Client: The target is bacterial UmuD, a component of DNA polymerase V: MASEKGLYVTEIIPYEQHTHIECQLLLQRAPAGFPSPGDDYIDKTLDLNELVIKHPAATFFLRVQGESMKDAGIFDGDILVVDRSLEAVSNDIVVAVLNGDLVVKKLEITNDSRIRLVASNSSYTPIEITQDMKFEIWGVVTYSLHPHKFKRIP

The starting binder is this nanobody: QVQLQESGGGLVQAGGSLRLSCAASGSLSSFITMGWYRQAPGKEREFVATIISTGSTNYADSVKGRFTISRDNAKNTVYLQMNSLKPEDTAVYYCAVGRGIVTQFPEAYRYWGQGTQVTVSS

The two are predicted to dock like this:
């Protein structure tokens, strides 16, 4: 269940571009409690697809459940942006296939080329990858989307 | 910088065997992932097999039980033993390596060999 395996994937949704929407990005100004007359906080525009989708044909959205990655800012019900065209290196957050299960973990590669999957939650034990395990990296997590007001991403 | 040299391709009768080799230049322990891909004319390059530094292997369903990937870290060399070959295995075979762990997507690899032709006649 979720408590033994940590964070697990409930949906996999491929990226498909339908829109191009530019929104304004507010840049940080000097800290102040007072508004300044004539201030314009908008210096550039942002299209979220262009920001988070670097390789459209290799990009997938994964809905996750569980708490094993909460110290990495990944929470129950989040949507992860996952890129399958990226090489996974040590300290990346990855989606891995481990003995038939999709799991979300931090990847550790030691100097002697040993491989561990680590939860970002101290309640979970690291998993050492051995030759007898069915192990592969499915993709690298680049972003997570966490809802606040609406509780769940539809 | 990194150079890969495949060898062992050729013409073989259906049911026969071939052993491919690919030597990678670099330090003795610089590659976590080594793999084989293949491309038939008019088709996209497809995954065949990978082996990582722990010895863990993965195979495409179409080759499971017939192909075996192995590596010799001292020689920075990856091998593909191909048994019970079928005409559908005809393709240019490419080796690829990664300094990290690479998915089955070929776009995840930075370092590729030139390819070796394998032709399986009926």

Where do they meet?

Consultant: The target offers hydrophobic strand residues, including Leu107, Ile109, Ile115, Phe135 and Ile137, along with acidic Glu136 and a loop spanning Arg84 to Ala88. The binder engages them mainly through CDR2 and CDR3. Numbering is sequential along each chain, without an antibody scheme. All structures and outcomes here are computed predictions, not measurements.

Client: What does Ile52→Leu do in the binder's CDR2?

Consultant: Predicted affinity is about the same. Isoleucine rests against the target's Phe135, and its isomer leucine also reaches Ile115, without evident benefit. The starting design remains the running best.

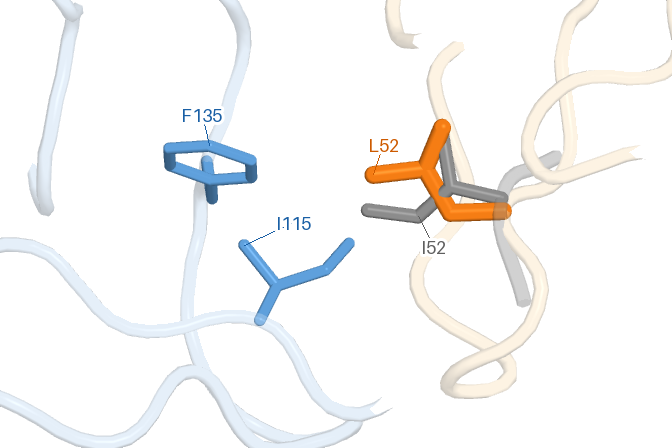
Ile52→Leu, with the old side chain gray, the new one orange, and target residues Ile115 and Phe135 blue. Only one of the repeated predictions is pictured each time, with dashes for its possible hydrogen bonds; only those that persist from model to model count as bonds in the text.

Client: And Ser53→Asn in CDR2, with Gly100→Asp and Phe105→Trp in CDR3?

Consultant: Predicted affinity decreases sharply, so none is kept. In the running best, Ser53 hydrogen-bonds to target Ser113's backbone, Gly100's backbone bonds to target Glu87, and Phe105 lies against target Ala58 and Arg84. The variant cannot be placed reliably. Aspartate might repel Glu87, or tryptophan might be too bulky, but the trial doesn't separate them.

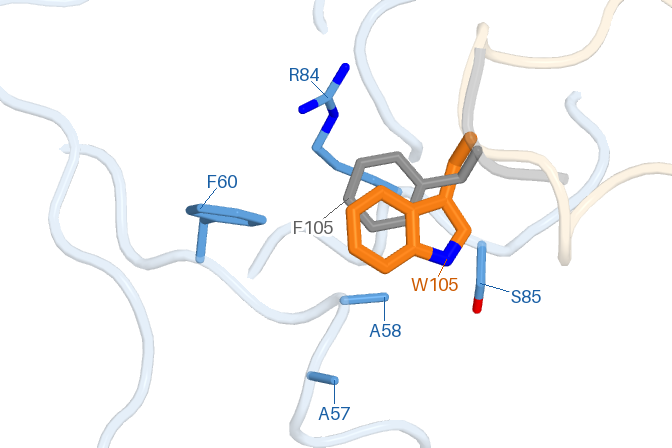
Phe105→Trp beside target Ala58, Phe60 and Arg84.

Client: What about Arg110→Lys in CDR3?

Consultant: Predicted affinity holds steady, and the running best stands. Neither positively charged side chain makes lasting contact with the target.

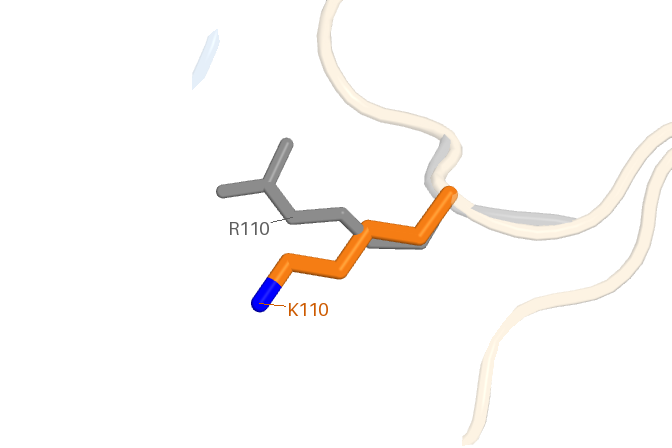
Arg110→Lys, with no target residue near enough to draw.

Client: Suppose Gly98→Ala, Gln104→Arg and Arg110→Lys come together in CDR3?

Consultant: Predicted affinity increases, and all three enter the running best. Gln104's hydrogen bond to target Glu136 gives way to an arginine salt bridge with packing, and binder Asn58 also gains contact with Glu136. Position 98 only grazes target Glu87 either way, while 110 stays unengaged. Charge pairing is a plausible explanation, though no trial isolates it.

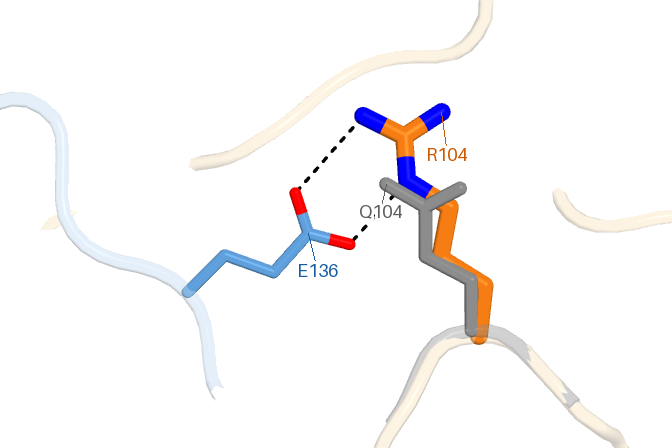
Gln104→Arg beside target Glu136.

Client: How does Ile52→Leu fare on this background?

Consultant: It leaves predicted affinity essentially unchanged, so isoleucine stays. Here isoleucine touches target Ile115 and Phe135, and leucine only Phe135. That reverses the earlier pattern, suggesting that reaching Ile115 from here matters little.

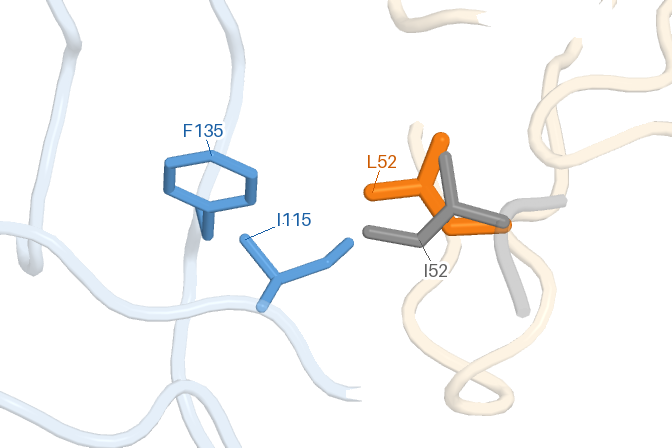
Ile52→Leu with target Ile115 and Phe135.

Client: What follows from Ser56→Val in CDR2?

Consultant: An increase in predicted affinity, and valine is carried forward. Serine's hydrogen bond to the backbone of target Met133 is traded for packing against Gln131 and Phe135. Covering nonpolar surface probably repays more than a hydrogen bond that water could also supply.

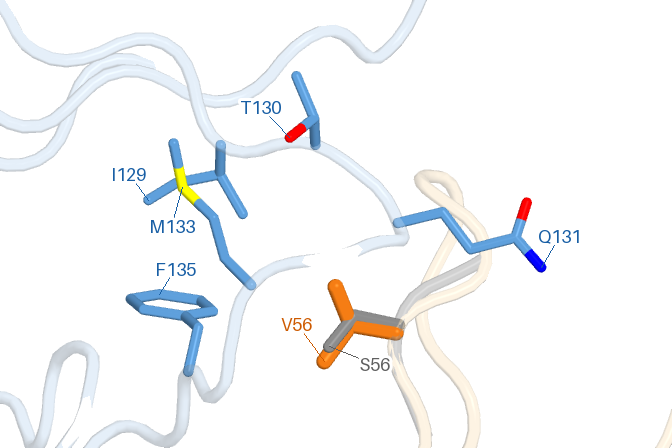
Ser56→Val among target Gln131, Met133 and Phe135.

Client: And Ser53→Asn alone?

Consultant: Predicted affinity hardly moves, and serine stays. Asparagine preserves the hydrogen bond to target Ser113's backbone. Binder Ile32 loses contact with target Ser113, and binder Ile101 with target Ile109, at no apparent cost.

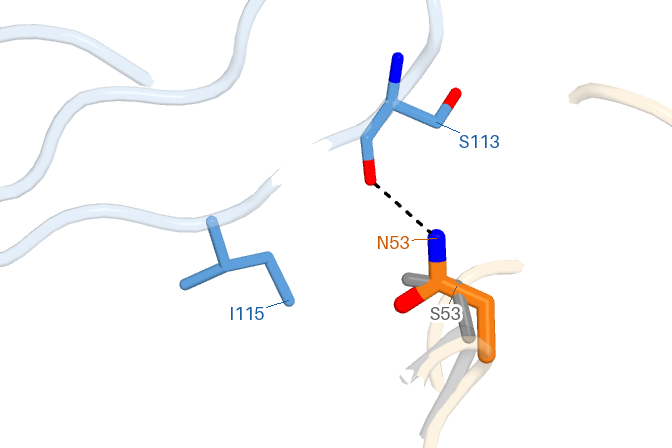
Ser53→Asn near target Ser113 and Ile115.

Client: What happens with Val102→Pro in CDR3?

Consultant: Predicted affinity increases, making this the running best. Both residues lie against target Glu87. Binder Glu107 gains contact with target Ser85, while binder Arg104 loses its packing against target Glu136 but retains the salt bridge. These shifts don't clearly explain the gain. Proline restricts the backbone, so it may hold CDR3 in a suitable shape.

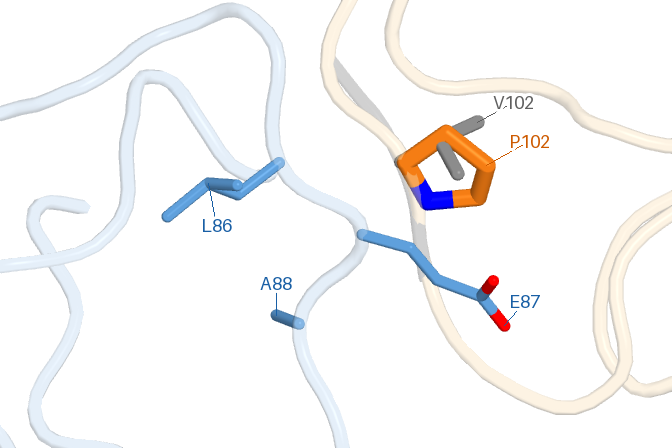
Val102→Pro alongside target Leu86, Glu87 and Ala88.

Client: How about the neighboring edit, Thr103→Glu?

Consultant: Here predicted affinity decreases, so threonine remains. It hydrogen-bonds to target Arg84's backbone and nestles against Arg84, Ile137 and Trp138. Glutamate forms a salt bridge with Arg84, but gives up the backbone bond and Ile137 contact, and approaches the target's negative Glu136. Binder Phe105 and Glu107 also lose packing, though Arg104 regains some. The poorer fit and repulsion seem to outweigh the new bridge.

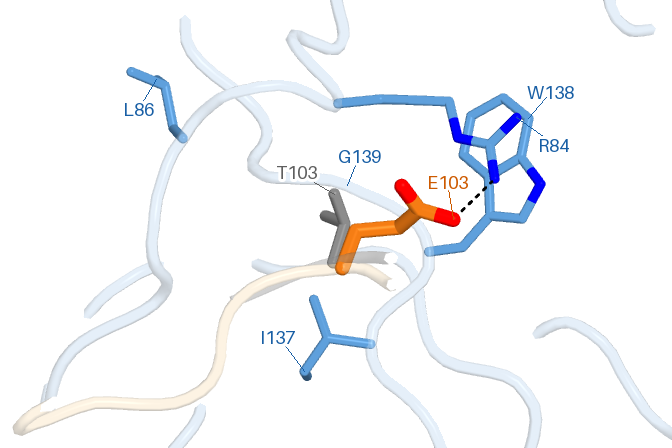
Thr103→Glu with target Arg84, Ile137 and Trp138.

Client: What does Ser53→Lys do in CDR2?

Consultant: Predicted affinity stays level, and the edit is dropped. Lysine still hydrogen-bonds to target Ser113 and also leans against it, while binder Ile52 loses target Ile115. The position appears to tolerate a longer polar side chain.

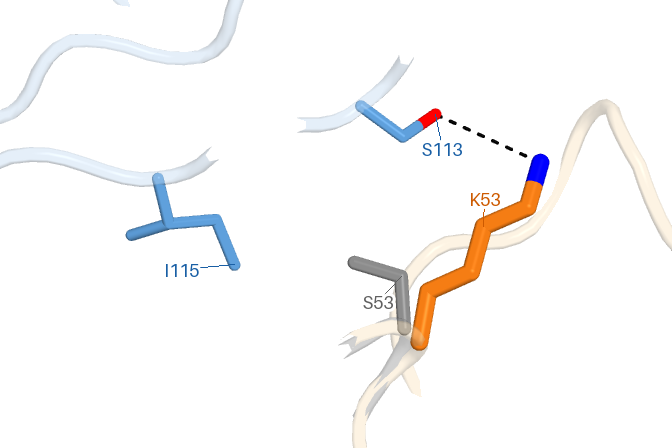
Ser53→Lys near target Ser113 and Ile115.

Client: And Glu107→Thr in the binder's CDR3?

Consultant: There is no appreciable change in predicted affinity, so glutamate stays. It rests against target Ser85, which the shorter threonine only brushes. That contact probably contributes little.

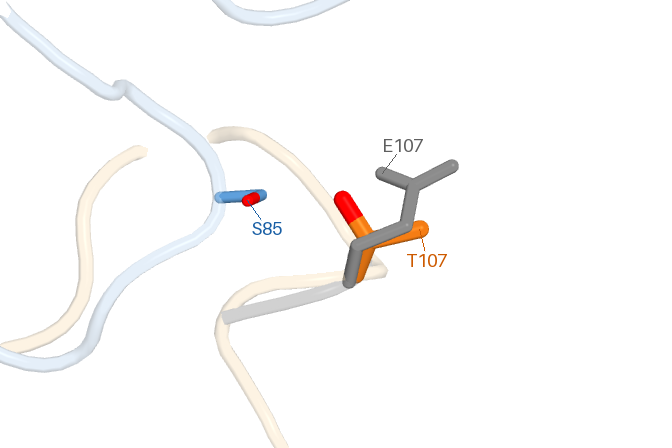
Glu107→Thr beside target Ser85.

Client: What about Asn58→His in CDR2, with Arg99→His and Ile101→Arg in CDR3?

Consultant: Predicted affinity decreases greatly, and the running best stands. In that design, Asn58 bonds to target Phe135's backbone and touches Glu136, while Arg99's backbone bonds to target Glu87. Ile101 pairs backbones with target Ala88 and sits among target Leu107, Ile109, Ile115, Phe135 and Ile137. The variant has no dependable modelled arrangement. Putting a charge into that hydrophobic patch is a likely cause, though the other edits may contribute.

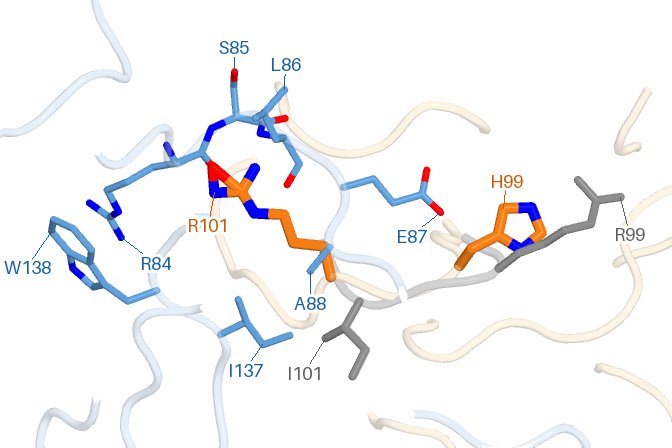
Ile101→Arg and Arg99→His with target Glu87, Ala88 and Ile137.

Client: And Ala98→Arg, Arg99→Lys and Ile101→Lys, all in CDR3?

Consultant: The decrease in predicted affinity is again large, and none is retained. In the running best, Ala98 now rests against target Glu87, Arg99 bonds to it, and Ile101 occupies the hydrophobic patch. The variant's placement is too uncertain to assign contacts. Burying a charge at 101 is again suspect, but so is crowding at 98.

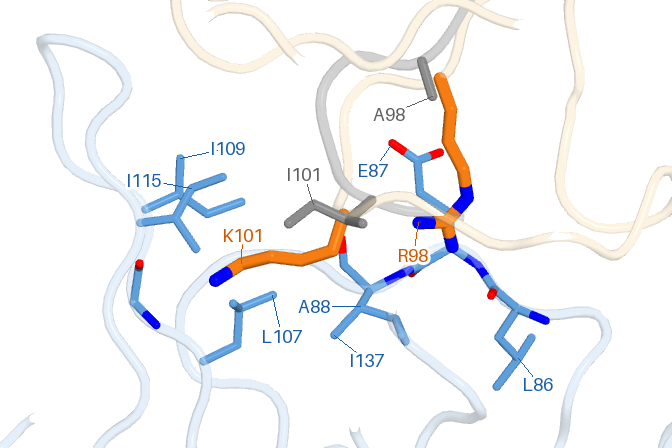
Ile101→Lys and Ala98→Arg, laid onto the earlier design's pose, with target Glu87, Leu107, Ile109, Ile115 and Ile137.

Client: What does Ser53→Asn do now that the binder carries Pro102?

Consultant: Predicted affinity is much as before, and serine is kept. Either side chain hydrogen-bonds to the backbone of target Ser113. With asparagine, Ile32 in the binder's CDR1 comes away from target Ile109 and Ser113, and binder Ile52 from target Ile115, suggesting that those contacts are dispensable. Since this edit is neutral on two backgrounds, the large loss when it accompanies Gly100→Asp and Phe105→Trp probably stems from one or both of those.

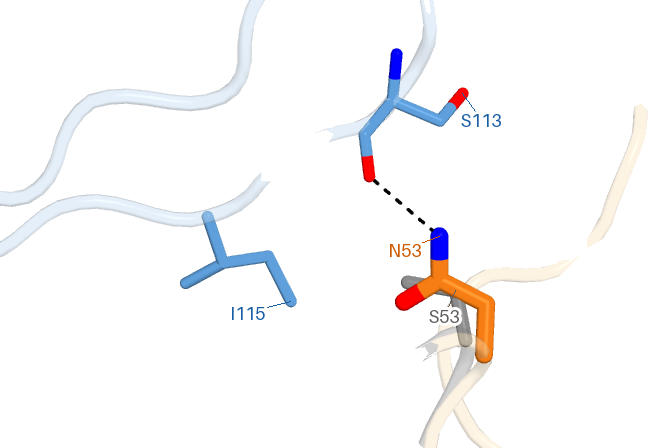
Ser53→Asn beside target Ser113 and Ile115.

Client: What comes of Gly55→Val and Asn58→Asp in CDR2, plus Ile101→Tyr in CDR3?

Consultant: Predicted affinity decreases steeply, and all are discarded. Valine settles against target Gln131, which glycine only skims. Asp58 loses the bond to target Phe135 and forms a salt bridge with target Lys134, but sits near the target's like-charged Glu136. Binder Lys64 also ends up near Lys134. Tyr101 keeps the backbone bond to target Ala88 and packs there and against Leu107, Ile109 and Ile115, yet loses Phe135 and Ile137. Binder Ile32 and Ile52 lose packing too. Repulsion and an ill-fitting ring could both be responsible.

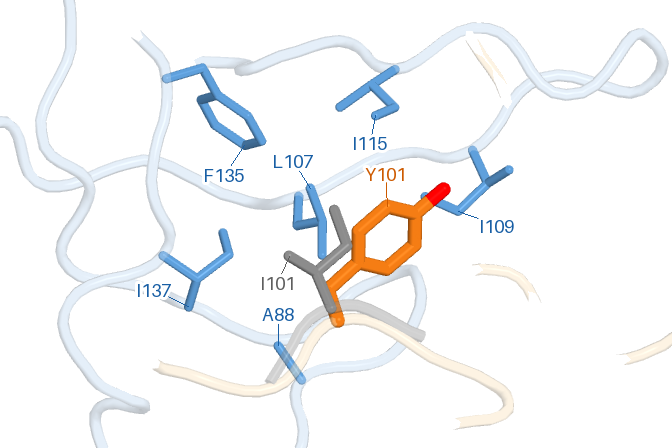
Ile101→Tyr among target Ala88, Leu107, Ile109, Ile115, Phe135 and Ile137.

Client: And Val56→Ile in CDR2, with Ala98→Ser and Phe105→Gly in CDR3?

Consultant: Predicted affinity decreases, leaving the running best in place. Ile56 keeps valine's contact with target Gln131 but exchanges Phe135 for Thr130. Ser98 hydrogen-bonds to target Glu87, where alanine simply rests against it, while the backbones of binder Arg99 and Gly100 lose their bonds to that glutamate. Glycine at 105 has no side chain to cover target Ala58 and Arg84. Losing the ring, the backbone bonds or the Phe135 contact could each contribute.

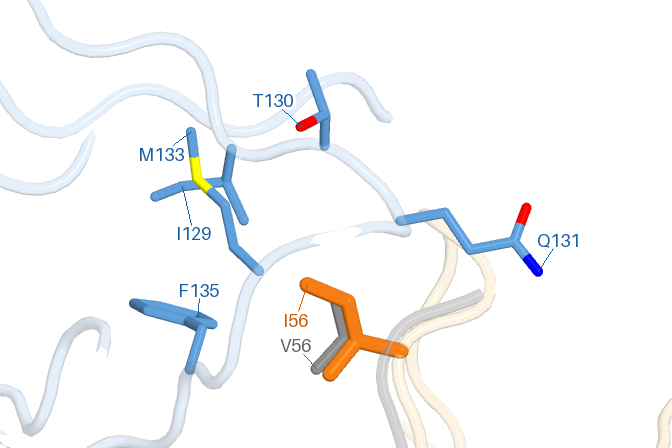
Val56→Ile with target Thr130, Gln131 and Phe135.

Client: Which design is best overall?

Consultant: The one carrying Ser56→Val, Gly98→Ala, Val102→Pro, Gln104→Arg and Arg110→Lys. Its predicted affinity is far above the starting design's, and its interface is modelled with confidence. Its sequence is: QVQLQESGGGLVQAGGSLRLSCAASGSLSSFITMGWYRQAPGKEREFVATIISTGVTNYADSVKGRFTISRDNAKNTVYLQMNSLKPEDTAVYYCAVARGIPTRFPEAYKYWGQGTQVTVSS

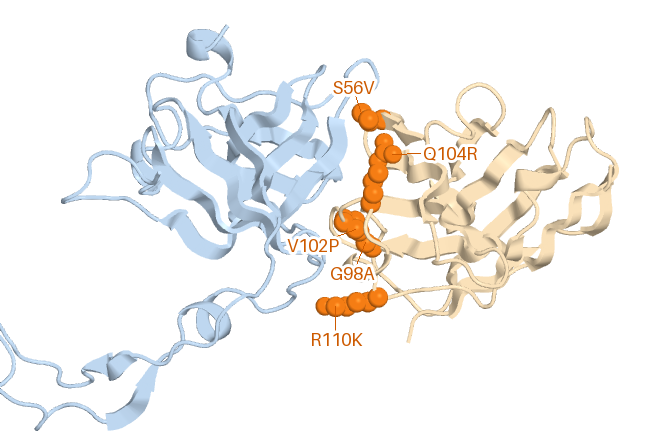
The whole final complex, with the target pale blue, the binder pale orange, and the side chains that differ from the start as orange spheres.

Client: So what does this target want from a binder?

Consultant: The predictions favor a CDR3 that sets an aliphatic side chain, Ile101, into the patch formed by target Leu107, Ile109, Ile115, Phe135 and Ile137, while the binder's backbone from 99 to 101 bonds to target Glu87 and Ala88. Next to it they favor proline at 102 and a small, neutral hydrogen-bonding threonine at 103. The best design also has a small residue at 98, a positive Arg104 facing target Glu136, and Phe105 over target Ala58 and Arg84, though none of these is tested alone.

In CDR2, they favor nonpolar valine at 56 against target Phe135, with neutral Asn58 bonding to that residue's backbone. Binder positions 52, 53, 107 and 110 accept the substitutions tried without predicted gain or loss.

They disfavor glutamate at 103, even though it makes a salt bridge. On the evidence of combined edits only, they also argue against a charged or bulky aromatic side chain at 101, aspartate at 58 or 100 near the target's glutamates, and enlarging or removing the ring at 105.